Substitutions in an antibody Fv against a Paenibacillus protein

The target is an HTH-like domain-containing protein from an unclassified Paenibacillus: MTKNELGEILKQMYDKAPQGYQVANIHYFGVKYAEVINRYNYNVKDIIGLSGLNPSYATEVSKGIKLSKYVMPRS

The starting Fv has a heavy chain (HC) and a light chain (LC), each numbered sequentially: VH: QVQLKESGPGLVAPSQSLSITCTVSGFSLTIYAVNWVRQPPEKGLEWLGMILELGFTVYNSALKSRLSITKDNSKSQVFLKMNSLQTDDTARYYCAMGYFMTAIKYWGQGTLVTVSA VL: NIMMTQSPSSLAVSAGEKVTMSCKSSQSLLSYNHKYNYLAWYQQKPGQSPKLLIYWASTRYSGVPDRFTGSGSGTDFTLTINSVQTEDLAVYYCHQSLPIRTFGGGTKLEIK

All structures and binding changes here are computed predictions, not experimental observations.

We begin with Y to N at HC position 32, where the tyrosine only grazes target R74. Bearing this substitution, the binder is predicted to bind about as strongly as before. The asparagine makes no stable contact, and the ring probably contributed little. The starting design remains the best design so far.

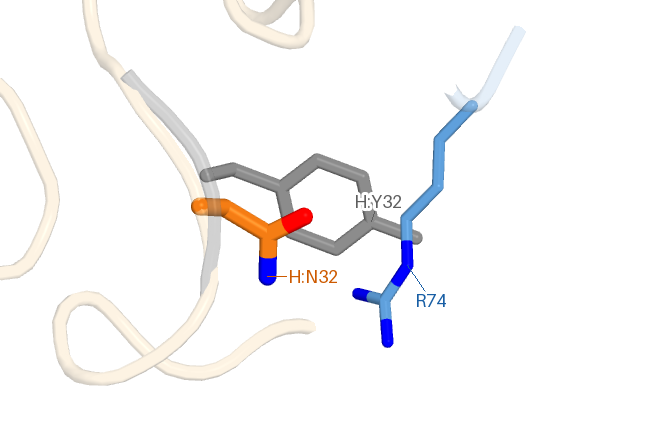
Y to N at HC position 32 is shown near target R74, with the old side chain gray, the new one orange and target residues blue. These views use one predicted model apiece and draw its polar contacts as dashes; the text counts only contacts that most of the models share.

The next variant combines V to T at HC position 58, F to P at HC position 100 and Y to R at LC position 36. The valine brushes target M1, the phenylalanine rests against target M1, K32 and Y33, and the tyrosine lies on target P73. The model suggests that these substitutions leave affinity far lower, and they are dropped. The binder can no longer be placed reliably, so its contacts are unknown. Losing the F100 ring is a plausible cause, but the three effects cannot be separated.

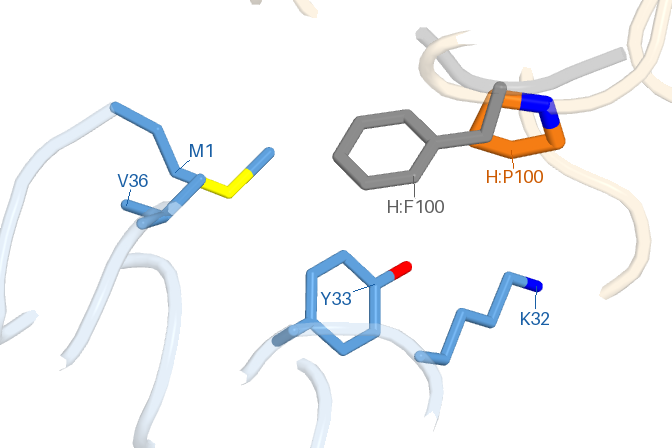
F to P at HC position 100 is shown with target M1, K32, Y33 and V36.

Now take Y to F at HC position 32, again replacing the tyrosine that skims target R74. This variant's predicted engagement with the target remains steady, and it is not kept. Phenylalanine, like asparagine, finds no lasting contact, so this position seems peripheral.

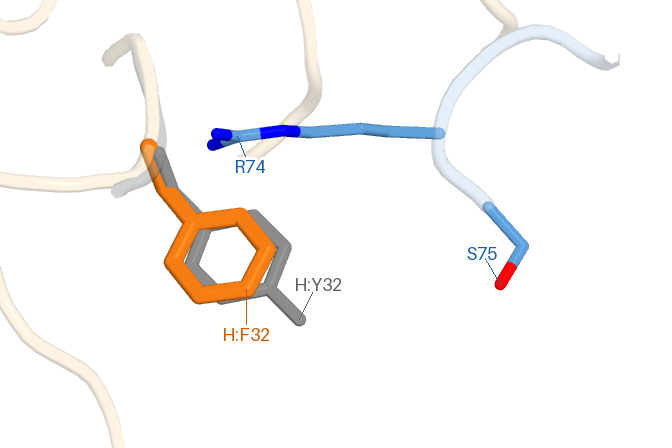
Y to F at HC position 32 is shown with target R74 and S75.

K to D at HC position 105 replaces a lysine that leans on target S75 and hydrogen-bonds to its backbone. With this substitution, the binder is predicted to bind less strongly, so the lysine stays. Aspartate loses the contact, probably because it is short, negative and unable to donate a hydrogen bond to a backbone oxygen.

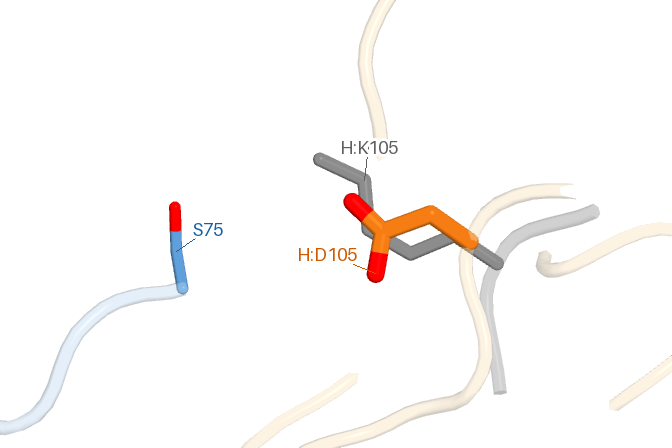
K to D at HC position 105 is shown with target S75.

F to S at HC position 56 removes a ring that sits against target E5 and I9. The model suggests that this leaves affinity about where it was, and the substitution is not adopted. Serine still touches I9 and forms hydrogen bonds with target Q12, which may offset the lost packing. Elsewhere, HC T102 takes over packing on target S75 from HC K105.

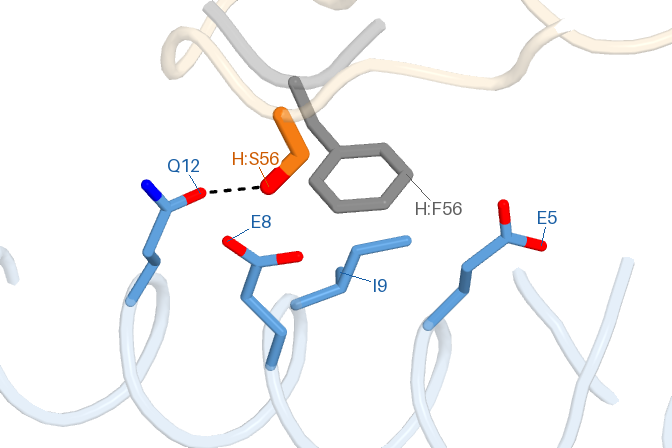
F to S at HC position 56 is shown with target E5, E8, I9 and Q12.

Consider L to I at HC position 54, F to Y at HC position 56 and Y to F at LC position 32 together. HC L54 touches target M13, HC F56 covers target E5 and I9, and LC Y32 touches target N38. The backbones of HC L54 and LC Y32 also hydrogen-bond to target K16 and E35, respectively. Predicted engagement is essentially unchanged, and the starting design stands. The old contacts survive, as suits such conservative substitutions. HC I54 also reaches I9, and HC Y56 touches and hydrogen-bonds to target E8, without evident net benefit.

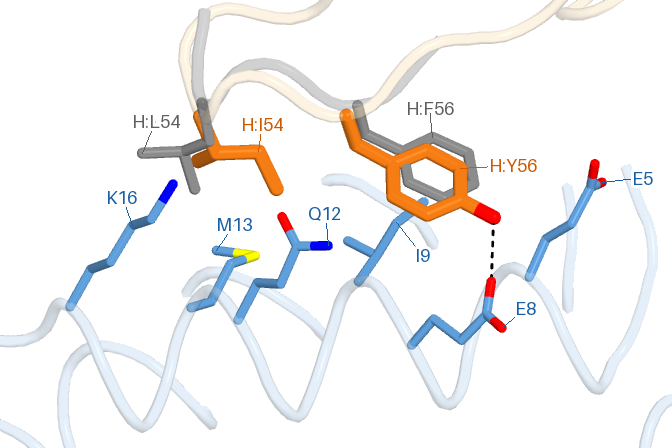
L to I at HC position 54 and F to Y at HC position 56 are shown with target E5, E8, I9, Q12, M13 and K16.

Y to E at LC position 38 replaces a tyrosine that both lies against target E35 and hydrogen-bonds to it. Bearing this substitution, the binder is expected to bind more weakly, so it is set aside. Glutamate holds no contact, although HC T102 now packs against target R74. The likely problem is that a hydrogen-bond donor has given way to a negative charge facing another negative charge.

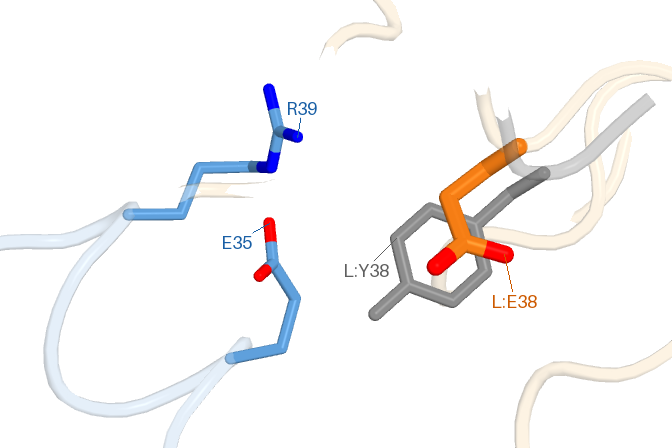
Y to E at LC position 38 is shown with target E35 and R39.

Y to P at LC position 36 takes away the ring resting on target P73. The model suggests that affinity falls, and the tyrosine is retained. The new proline has no stable contact with the target. It is probably too compact to cover P73, and it may also distort its own loop.

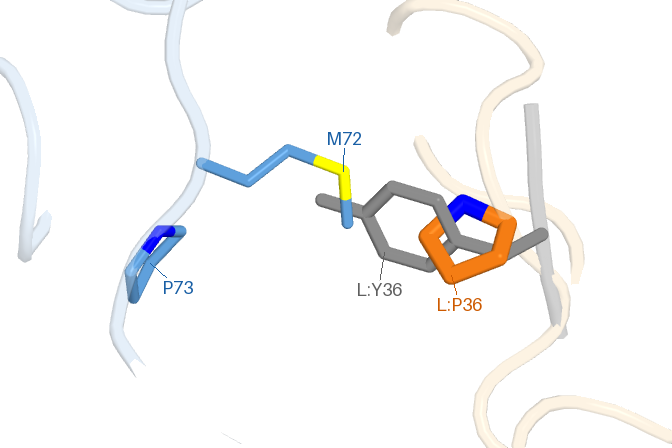
Y to P at LC position 36 is shown with target M72 and P73.

Another variant joins T to S at HC position 102, A to P at HC position 103 and Y to I at LC position 36. The threonine grazes target P73 and R74, the alanine has no lasting contact, and the tyrosine covers P73. Predicted engagement strengthens, and this becomes the best design so far, with all three substitutions carried forward.

HC S102 hydrogen-bonds to the backbone of R74, both it and HC P103 lie against target S75, and LC I36 keeps the P73 contact. LC N33 gains contacts with target S68 and K69, and LC H34 bonds to the S68 backbone, while HC K105 stops packing on S75 and LC W56 leaves P73. The loops may fit the end of the target chain better, but no single substitution can take the credit.

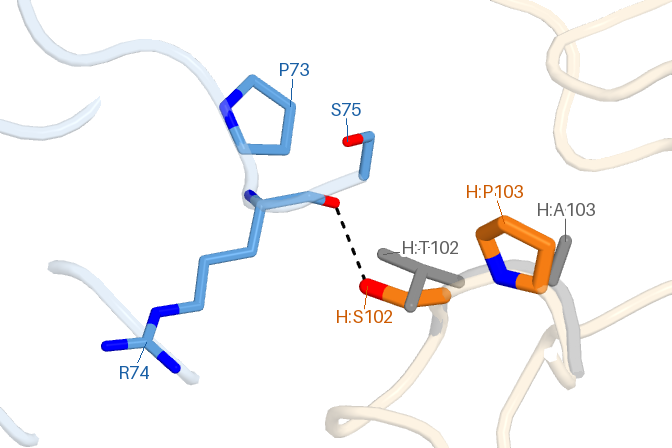
T to S at HC position 102 and A to P at HC position 103 are shown with target P73, R74 and S75.

On this new background come Y to S at HC position 99, S to T at HC position 102 and H to P at LC position 34. HC Y99 rests on target R74, and HC S102 bonds to the R74 backbone and touches target S75. LC H34 bonds to the backbone of target S68 and V71 and lies along V71, M72 and P73. With these substitutions, the binder is predicted to bind less strongly, and none is kept.

HC S99 loses contact, HC T102 only brushes S75, and LC P34 retains just M72. HC P103 also leaves S75, amid other shifts. A looser hold on the end of the target chain may explain the decline, though the individual effects are unresolved.

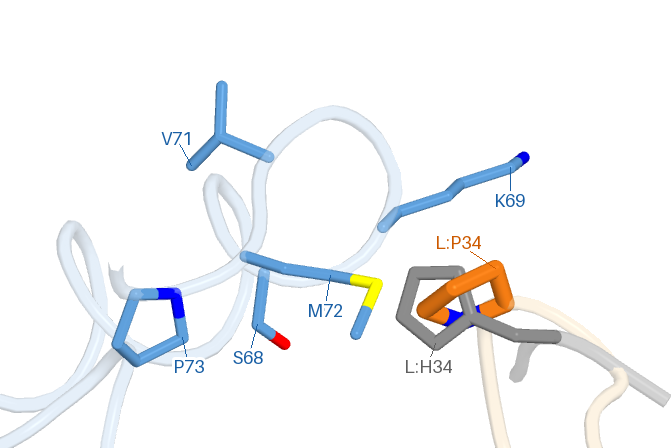
H to P at LC position 34 is shown with target S68, K69, V71, M72 and P73.

Next are L to K at LC position 29, Y to H at LC position 55 and P to A at LC position 99. The leucine skims target R39, the framework tyrosine lies on target S75, and the proline fits against target M1 and V36. The model suggests that affinity drops sharply, so all three are discarded.

LC K29 still skims R39, LC H55 loses contact, and LC A99 hardly reaches M1 and V36. The hydrogen bond from LC Y38 to target E35 also disappears, as does the contact of HC P103 with S75. Weakening several separate patches at once could account for so large a loss.

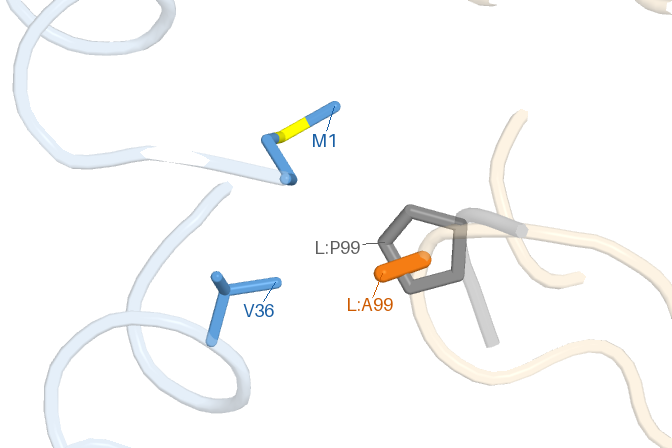
P to A at LC position 99 is shown with target M1 and V36.

H to K at LC position 34 alters only the histidine that bonds to the backbone of target S68 and V71 and packs along V71 to P73. Predicted engagement holds steady, and the histidine stays. Lysine makes no stable contact, and the bond from HC L54 to target K16 is lost. Compensation may come from HC Y99 bonding to target R74 and HC K105 packing on target S75 again.

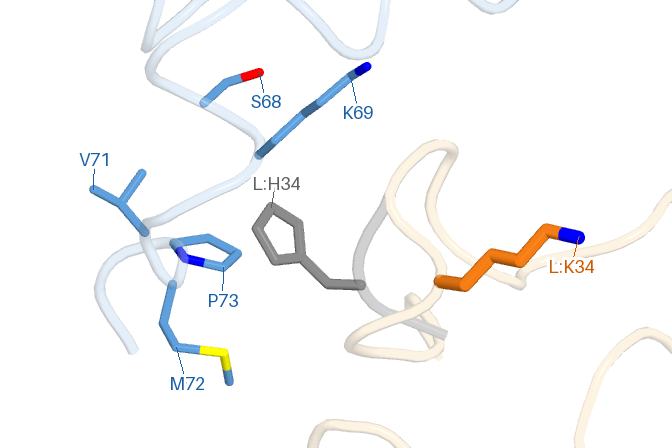
H to K at LC position 34 is shown with target S68, K69, V71, M72 and P73.

H to G at LC position 34 removes that same side chain, which lies along target V71 to P73, altogether. Bearing this substitution, the binder is predicted to bind with similar strength, and the best design so far is unchanged. Glycine has no lasting contact, but neighboring LC K35 reaches target M72 and the backbone of target K69. With lysine and glycine both tolerated, the histidine appears dispensable despite its extensive contacts.

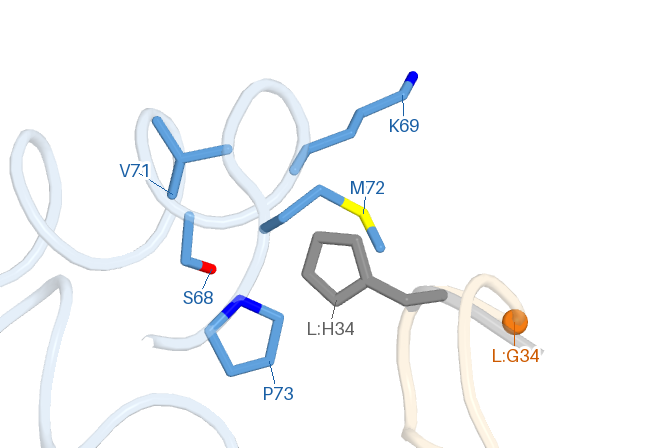
H to G at LC position 34 is shown with target S68, K69, V71, M72 and P73.

N to H at LC position 33 replaces an asparagine that hydrogen-bonds to target S68 and leans on target K69. The model suggests that affinity stays roughly level, and the substitution is not taken up. Histidine keeps the K69 contact but loses the hydrogen bond, which was presumably worth little.

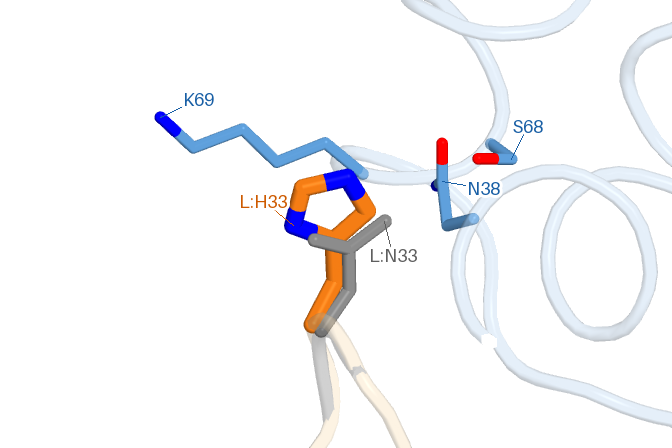
N to H at LC position 33 is shown with target N38, S68 and K69.

V to L at HC position 58 lengthens a side chain that only just reaches target M1. Predicted engagement intensifies, and this variant becomes the best design so far. Leucine packs against M1, and its extra reach probably buries more of that nonpolar side chain. Nearby, HC L54 takes over packing on target Q12 from HC F56 and adds a backbone hydrogen bond to it.

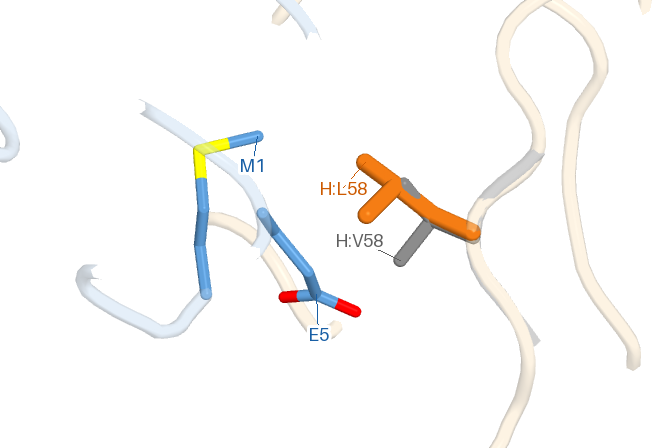
V to L at HC position 58 is shown with target M1 and E5.

The best design overall therefore carries L58, S102 and P103 in the HC and I36 in the LC. Its interface is modelled with confidence, and it is predicted to bind far more strongly than the starting design: VH: QVQLKESGPGLVAPSQSLSITCTVSGFSLTIYAVNWVRQPPEKGLEWLGMILELGFTLYNSALKSRLSITKDNSKSQVFLKMNSLQTDDTARYYCAMGYFMSPIKYWGQGTLVTVSA VL: NIMMTQSPSSLAVSAGEKVTMSCKSSQSLLSYNHKINYLAWYQQKPGQSPKLLIYWASTRYSGVPDRFTGSGSGTDFTLTINSVQTEDLAVYYCHQSLPIRTFGGGTKLEIK

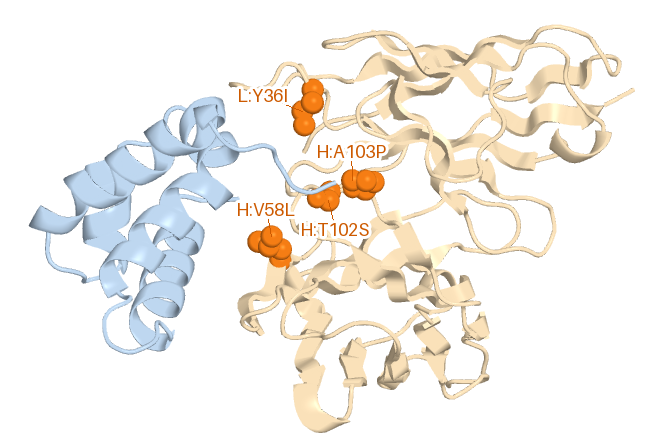
The whole final complex is shown with the target pale blue, the binder pale orange and the side chains that differ from the start as orange spheres.

The predictions favor nonpolar packing around target M1, with leucine at HC position 58 the only gain traced to a single substitution. HC F100 and LC P99 share that patch and seem worth keeping, though each was changed only alongside other residues. Target E35 favors a neutral hydrogen-bond donor such as LC Y38, and the backbone of target S75 a long, positive donor such as HC K105. Target P73 suits a substantial hydrophobic side chain, tyrosine or isoleucine, at LC position 36, with isoleucine favored as part of a set with HC S102 and P103 beside target R74 and S75.

HC positions 32 and 56 and LC positions 33 and 34 tolerate the single substitutions tried, while the salt bridge from HC E53 to target K32 remains untested. The predictions argue against acidic residues at LC position 38 or HC position 105, proline at LC position 36, and removing several packing contacts at once.